User: The target is the capsid cement protein from Desulfosarcina, perhaps just one domain of it.
Target sequence: MQQRMDLNLVAGSALANHRLLKLSSGEAVYNTETSTDQPIGVSKLNVDVGGDVSIEPVNKPGTVEICAAGAISQDADVYAADDGKIQALPASAGTYRKIGIAMKAASGDGSIIEVLPYGYTDTTTVT
Starting minibinder, 64 residues: MYSLVEALQRLQEQGYSSEELRKFAELWERMAKENGSGEWYEMSEEEMEELLRELEEEIEEEES

Predicted structure:
Amino acid sequence: MQQRMDLNLVAGSALANHRLLKLSSGEAVYNTETSTDQPIGVSKLNVDVGGDVSIEPVNKPGTVEICAAGAISQDADVYAADDGKIQALPASAGTYRKIGIAMKAASGDGSIIEVLPYGYTDTTTVT
Amino acid sequence: MYSLVEALQRLQEQGYSSEELRKFAELWERMAKENGSGEWYEMSEEEMEELLRELEEEIEEEES
Repeated sequence: MQQRMDLNLVAGSALANHRLLKLSSGEAVYNTETSTDQPIGVSKLNVDVGGDVSIEPVNKPGTVEICAAGAISQDADVYAADDGKIQALPASAGTYRKIGIAMKAASGDGSIIEVLPYGYTDTTTVT
Repeated sequence: MYSLVEALQRLQEQGYSSEELRKFAELWERMAKENGSGEWYEMSEEEMEELLRELEEEIEEEES
């Protein structure tokens, strides 16, 4: 019954696999670093604009694989980054949306790591 | 209370099409703008029912 748990939405832009998604005008697009974005899940495939994207929802049990925007330590909290990626908590002042916990380290931008979704209704403010 | 994800999952399980889910998501976005403060928005049962009524009205209008 795995298909019943996945969401299927229209892609609002070309989407790569393993990217965190949000809605824009009812269509799935990359989530961003903007803390007011509400992520819905993670893409399961590459899809062209207008295609159907299968999405692992953020509320599913277990881990989900997400592309990192930079280096992340194992067991670190991870936060939303641009282009549907995740990152360690930035040092720059700002408010950042928590996504979950890295189950393994990411070596840099482009690394795909398992993340346990957790705390994604919360933000962290760096002053 | 329903997050957007929970609402979409429920509608998908009830047989709504991807196009109907897209329309629901547009209505949700409007409600979130009206009621949200830039924080995580979740809707009450009443808000969910209201969005469903609006969705059904849009579906009926397109079928006319």
The structures and the outcomes we discuss are all computed: they give a prediction model's view of the interface, not a lab result. The first mutant is E to V at position 39. E39 sits in the binder's loop after helix 2 and only grazes the target's Q38. Does the mutant still hold onto the target as well as before?

Reply: Yes, just as well, according to the prediction. V39 now lies against the target's Q38, and its backbone hydrogen-bonds to that residue. Elsewhere the binder's S18 gains a hydrogen bond to the target's D52, while L4 lets go of I40 and A25 lets go of L23. The gains and losses plausibly offset each other. The starting design remains the template, meaning the best design so far.

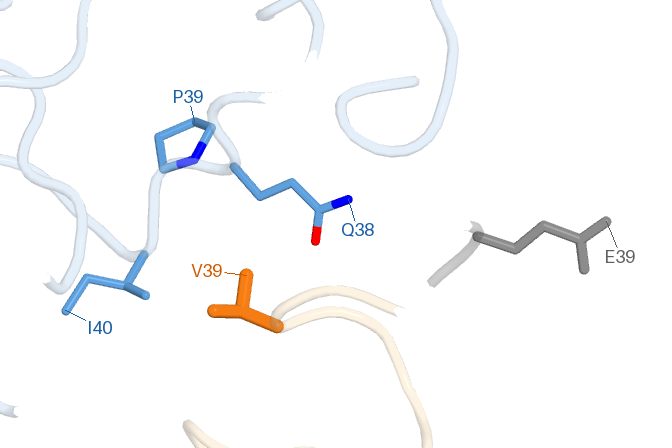
E39V, with the target's Q38, P39 and I40: old side chain gray, new one orange, target residues blue. Throughout, dashed lines are the polar contacts of just the one model drawn; the description keeps to bonds found in a majority of the models.

User: Now a double mutant: Q to V at position 12 and G to K at position 38. Q12, in helix 1, uses its side chain to hydrogen-bond to the backbone of the target's D6 and N8. G38, in the loop, just brushes T36. Does the predicted binding go down?

Reply: Yes, it goes down. V12 rests against the target's M5, but the hydrogen bonds to D6 and N8 are gone, and K38 does no more than G38 did. A likely reason is that valine's side chain cannot form hydrogen bonds. Still, the swaps come together, so neither can be blamed alone. The template stays as it was.

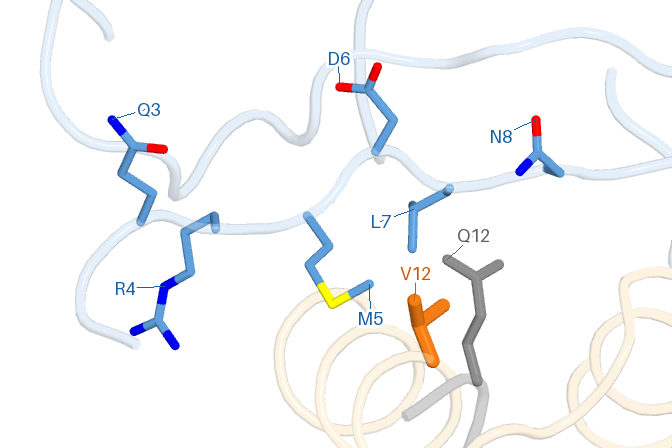
Q12V, with the target's Q3, R4, M5, D6, L7 and N8.

User: Keep position 12, but make it Q to M, and add W to E at position 40. W40 is a loop residue lying against the target's Q38, R97, Y120 and T121. How would you describe the impact on binding?

Reply: Negative, most likely, and by a large margin. The model no longer settles on a way for this mutant to dock, so there are no new contacts to read. One plausible factor is that glutamate lacks the broad aromatic surface W40 lays over the target. Methionine also cannot replace Q12's hydrogen bonds, and the two effects can't be separated here. The template is unchanged.

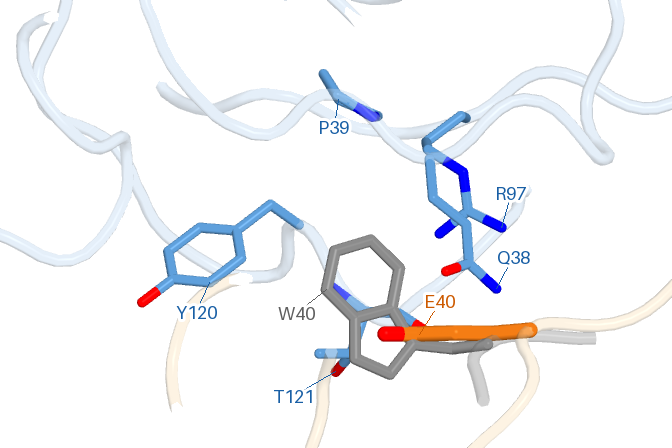
W40E, with the target's Q38, P39, R97, Y120 and T121.

User: Next, two swaps in helix 2: R to H at position 22 and A to R at position 25. R22 lies along the target's G26 and E27, and A25 sits on L23 and G26. How does this mutant compare with the template?

Reply: It is predicted to bind far more weakly. Again the model finds no docking it trusts. Arginine is long and charged, so it probably suits A25's place beside the greasy L23 poorly, but the change at R22 may matter as much. The pair is dropped.

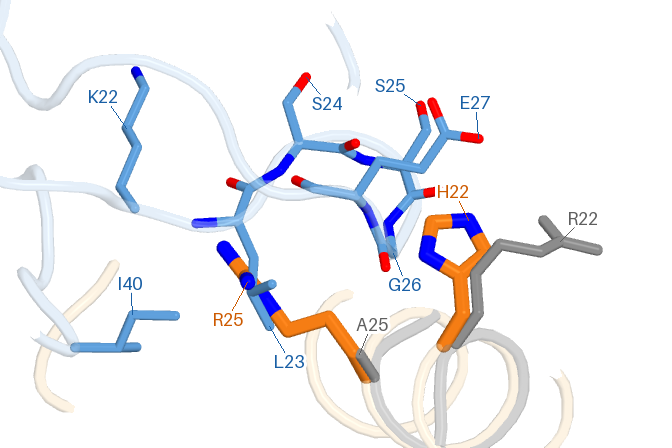
A25R and R22H, laid onto the earlier design's pose, with the target's K22, L23, S24, S25, G26, E27 and I40.

User: A single swap, then: E to V at position 26, also in helix 2. E26 rests on the target's S25. With V there, would the binder hold on more firmly?

Reply: Yes, more firmly, the model predicts. V26 rests on the same S25, and the one listed change nearby is a loss: the binder's E29 no longer leans on L23. So the contacts don't explain the gain. At most, they show that this spot doesn't need a charged side chain. V26 is carried forward, and the template now includes it.

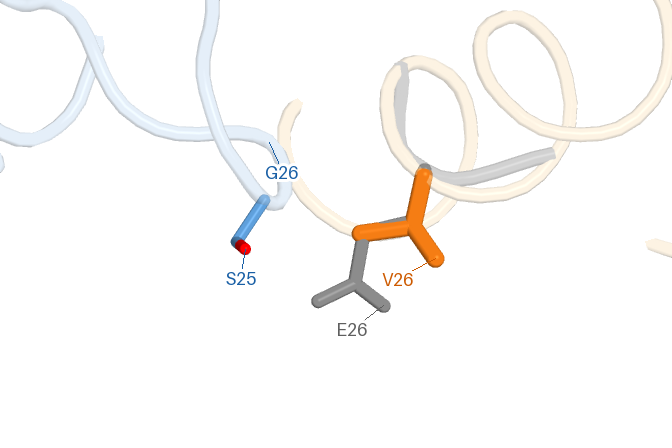
E26V, with the target's S25 and G26.

User: On that new template, take Q to E at position 12 with R to D at position 22. Q12 still bonds to the backbone of D6 and N8, and R22 still lies along G26 and E27. Does this mutant hold onto the target as well as before?

Reply: No, the prediction is that it holds on far less well, with no docking the model is sure of. D22 would bring a negative charge towards the target's negative E27, which is a likely source of repulsion. How much E12 adds is unknown. The template keeps Q12 and R22.

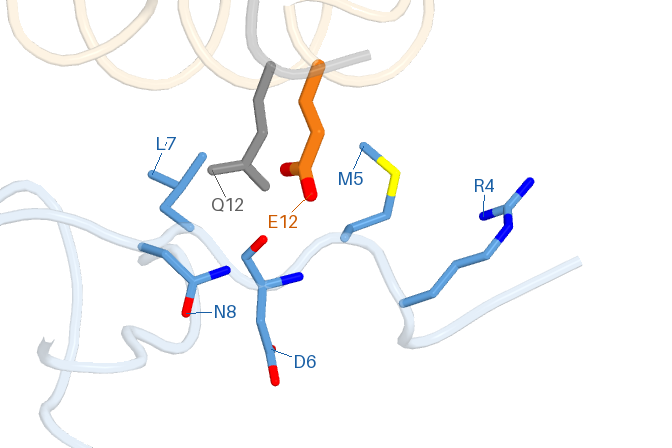
Q12E, with the target's R4, M5, D6, L7 and N8.

User: What about L to F at position 8? L8 is in helix 1, against the target's L7. Is the predicted binding going down?

Reply: Yes, it goes down. F8 actually reaches more of the target, touching L7, L9 and L23. But the binder's Q9 loses L7 and P57, and L21 loses L9. The bulkier ring probably crowds its neighbors out of place, so a bigger greasy contact at one position is no gain overall. L8 stays in the template.

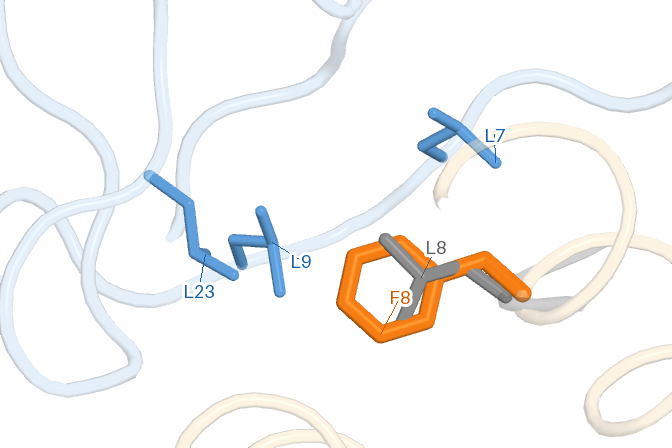
L8F, with the target's L7, L9 and L23.

User: Another pair: Q to E at position 12 again, now with E to D at position 39. In this template, E39's backbone hydrogen-bonds to the target's R97. What is the likely impact?

Reply: Negative, most likely, and large. This time the model does give a pose. E12 keeps a hydrogen bond to N8 but loses the one to D6, and D39 merely skims S35, T36, Q38 and R97. A negative side chain near the target's D6 is probably unfavorable, though D39 may share the blame. The template doesn't change.

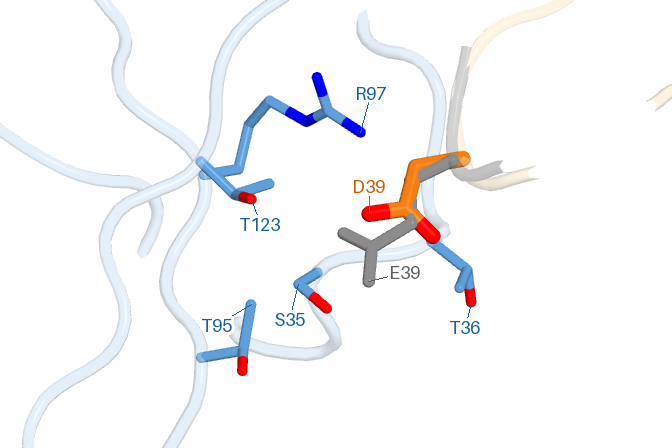
E39D, with the target's S35, T36, T95, R97 and T123.

User: Now Q to E at position 9. Q9, in helix 1, touches the target's L7 and P57 and hydrogen-bonds to N59. How does the mutant bind compared with the template?

Reply: Just as the template does, by prediction. E9 keeps all of those contacts and adds a salt bridge to the target's R4, as its negative charge allows. Meanwhile the binder's W40 loses its contact with P39. The new salt bridge seems to bring little net benefit, and Q9 stays.

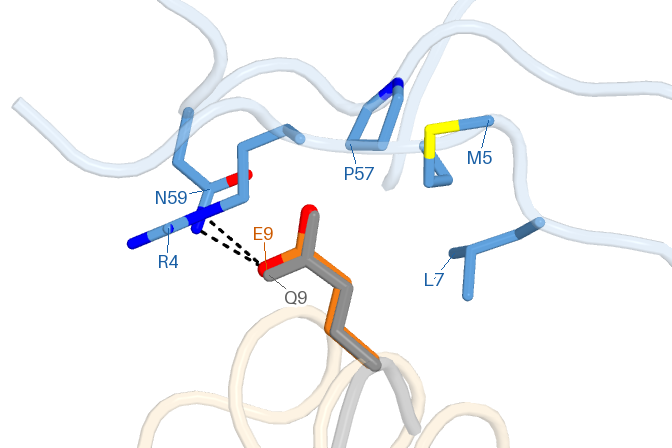
Q9E, with the target's R4, M5, L7, P57 and N59.

User: Y to V at position 41, in the loop. Y41's contact is a hydrogen bond from its backbone to the target's Q38. Would V there make the binder hold on more firmly?

Reply: No, about as firmly as before, the model expects. V41 has no lasting contact with the target. S18 gains L9 and a hydrogen bond to D52, while L4, Q9 and A25 each lose a contact. Since Y41's ring makes no listed contact, losing it probably costs little. The template keeps Y41.

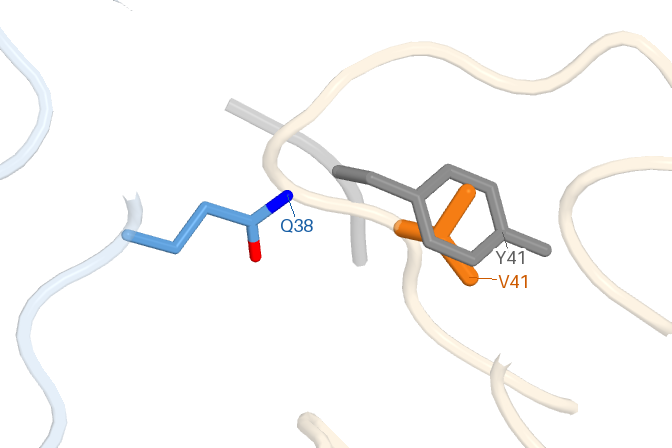
Y41V, with the target's Q38.

User: Two helix 2 swaps together: E to R at position 19 and A to I at position 25. E19 has no steady contact, and A25 sits on the target's L23 and G26. Does this mutant still hold on as well as before?

Reply: Yes, and even better, according to the prediction. R19's side chain hydrogen-bonds to the backbone of G50, and I25 covers the same L23 and G26. S18 picks up L9 and D52, and R22 picks up V10. Isoleucine offers more greasy surface than alanine beside L23, which may help, but this mutant alone can't divide the credit. Both swaps join V26 in the template.

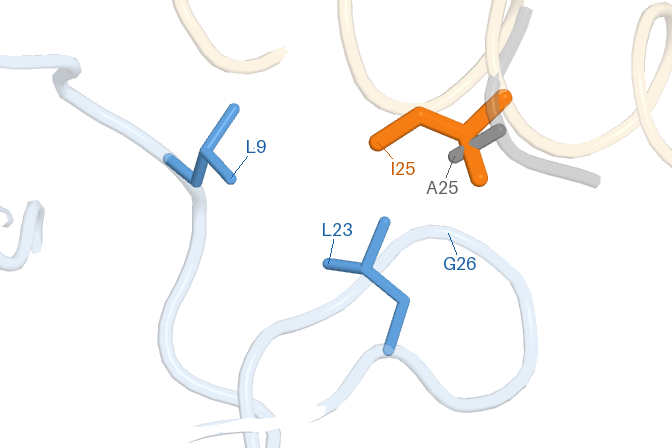
A25I, with the target's L9, L23 and G26.

User: From there, L to N at position 8 and E to L at position 13, both in helix 1. L8 rests on the target's L7, and E13 on M5. Does the predicted binding go down?

Reply: Yes, steeply, and the model can't place this mutant with confidence. Asparagine is polar and probably a poor partner for the greasy L7. The part played by L13 can't be told apart. The template keeps L8 and E13.

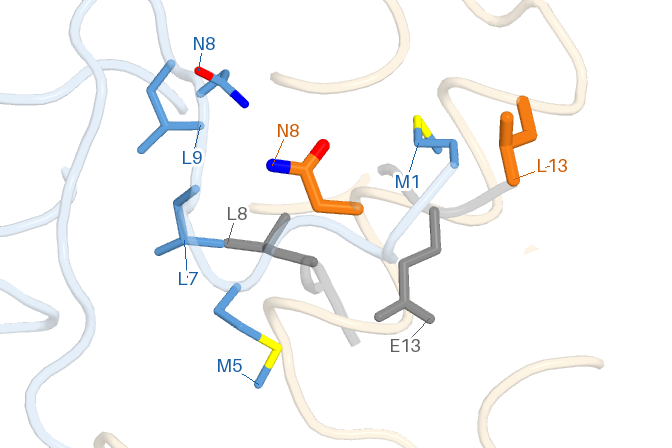
L8N and E13L, with the target's M1, M5, L7, N8 and L9.

User: How would you describe the impact of E to L at position 29? E29 is in helix 2 and just skims the target's L23 and S25.

Reply: Negative, most likely. L29 makes no steady contact, and there are losses further away: Q9's hydrogen bond to N59 and E39's salt bridge to R97. Position 29 touches so little in either version that its own contacts don't explain the drop. E29 stays.

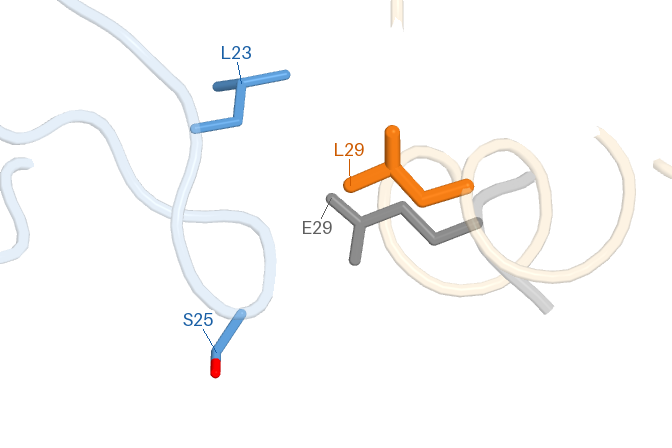
E29L, with the target's L23 and S25.

User: Back to helix 1, with V to P at position 5 and L to A at position 8. V5 lies against the target's I40, and L8 against L7. How does this mutant compare with the template?

Reply: It is predicted to bind more weakly. P5 still meets I40 and A8 still meets L7, but Q9 loses N59, and W40 loses R97 and its backbone hydrogen bond to Q38. Alanine's smaller side chain probably covers less of L7, though proline's share is unknown. Neither swap is kept.

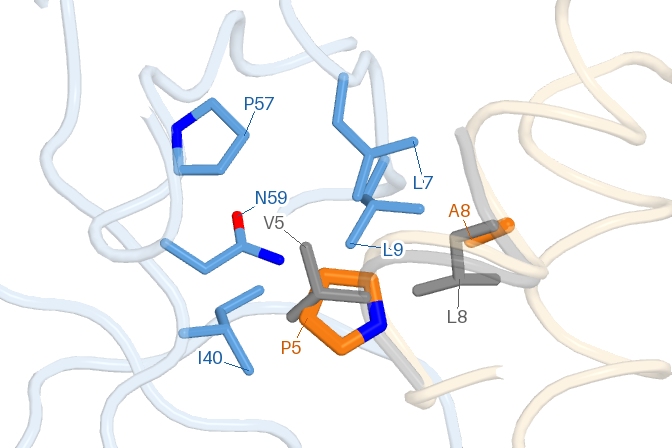
V5P and L8A, with the target's L7, L9, I40, P57 and N59.

User: R to L at position 19 removes a side chain that hydrogen-bonds to the backbone of the target's G50. Would the binder hold on more firmly with L19?

Reply: No, about as firmly as before, the model predicts. L19 loses that bond and only skims V10. By inference, the bond to G50 contributes little, so the earlier gain from R19 and I25 together probably doesn't depend on it. R19 remains in the template.

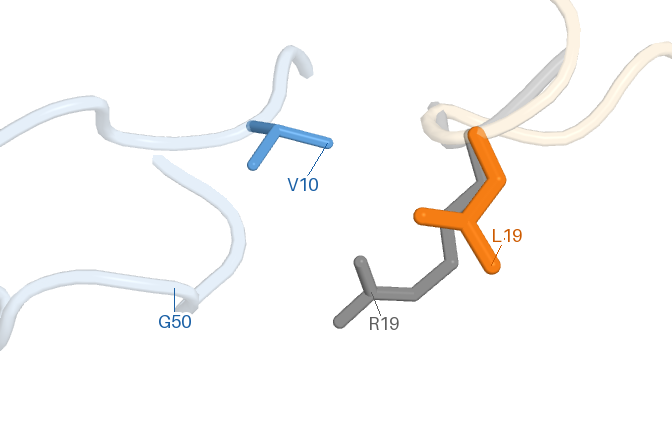
R19L, with the target's V10 and G50.

User: R to N at position 22, this time alone. R22 now lies along the target's V10, G26 and E27 and forms a salt bridge with E27. Does the mutant hold on as well as before?

Reply: No, the prediction is that it holds on far less well. N22's side chain hydrogen-bonds to the backbone of G26, and E29 gains bonds to the backbone of S25 and G26, yet none of this makes up for the change. Asparagine is shorter and uncharged, so it can't form the salt bridge with E27, which is the likely reason. R22 stays.

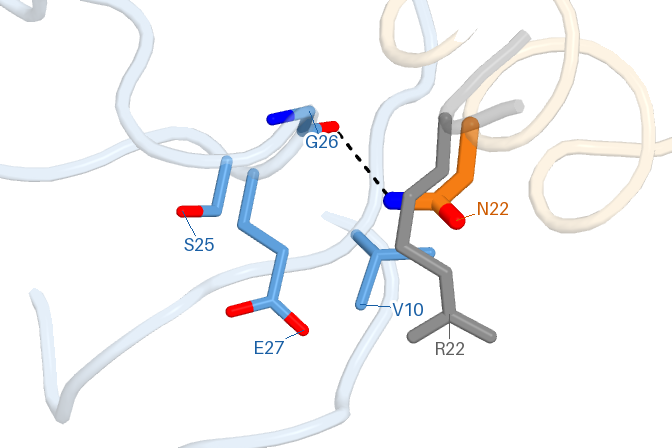
R22N, with the target's V10, S25, G26 and E27.

User: Finally for the loop, E to V at position 39 again, now on the current template, where E39 forms a salt bridge with the target's R97. Is the predicted binding going down?

Reply: No, it goes up instead. V39 gives up the salt bridge, but it lies against Q38 and I40, and its backbone hydrogen-bonds to Q38. V5 gains P57, Q9 gains M5 and W40 gains V58, while Q9 loses N59 and W40 loses Q38. In the starting design the same swap left binding level, without touching I40. That greasy contact may be what helps here. V39 is carried forward.

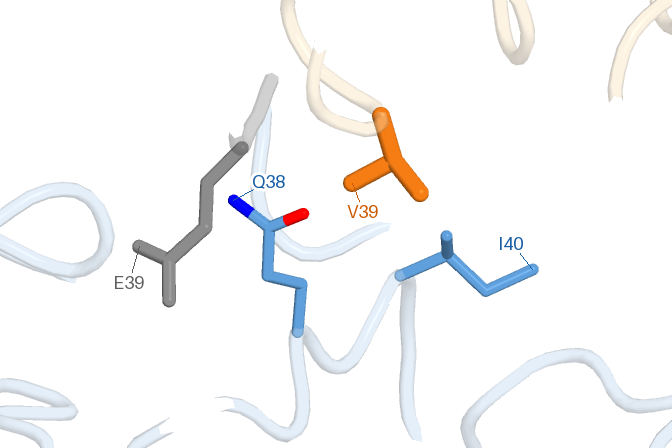
E39V, with the old binder laid onto the new pose and the target's Q38 and I40 shown.

User: Which design is the overall best, then, and what does it look like?

Reply: It is this last mutant, which carries R19, I25, V26 and V39. It is predicted to bind far better than the starting design.
Final sequence: MYSLVEALQRLQEQGYSSRELRKFIVLWERMAKENGSGVWYEMSEEEMEELLRELEEEIEEEES

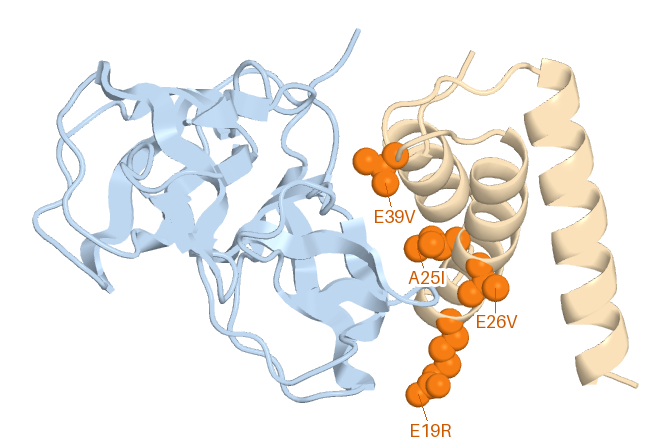
The whole final complex, target pale blue and binder pale orange, with the side chains that differ from the start as orange spheres.

User: So what does this target want from a binder?

Reply: The predictions favor greasy side chains of the right size over the target's greasy strand residues, with a few well-placed polar ones around them. At position 8, leucine fits against L7: F alone is worse, and N and A do worse in pairs. Position 25 favors a greasy residue such as isoleucine near L9 and L23, while arginine there belongs to a failed pair. Valine suits position 26, and it suits position 39 beside I40, although its benefit at 39 depends on the rest of the design.

Position 22 wants a long, positive side chain to pair with E27. N alone is far worse there, and H and D both appear in failed pairs. Position 12 is best left as glutamine, whose side chain bonds to the backbone of D6 and N8. V, M and E all do worse there, though always alongside another swap. W40 is worth keeping for its aromatic surface against Y120 and T121, but its replacement is never tried alone. E29 is also better kept, for reasons the contacts don't show.

Positions 9, 19 and 41 look more forgiving, since Q9E, R19L and Y41V each leave predicted binding level. The main things to avoid are negative charge facing E27, polar residues over L7, and the assumption that more contact at one position means tighter binding overall.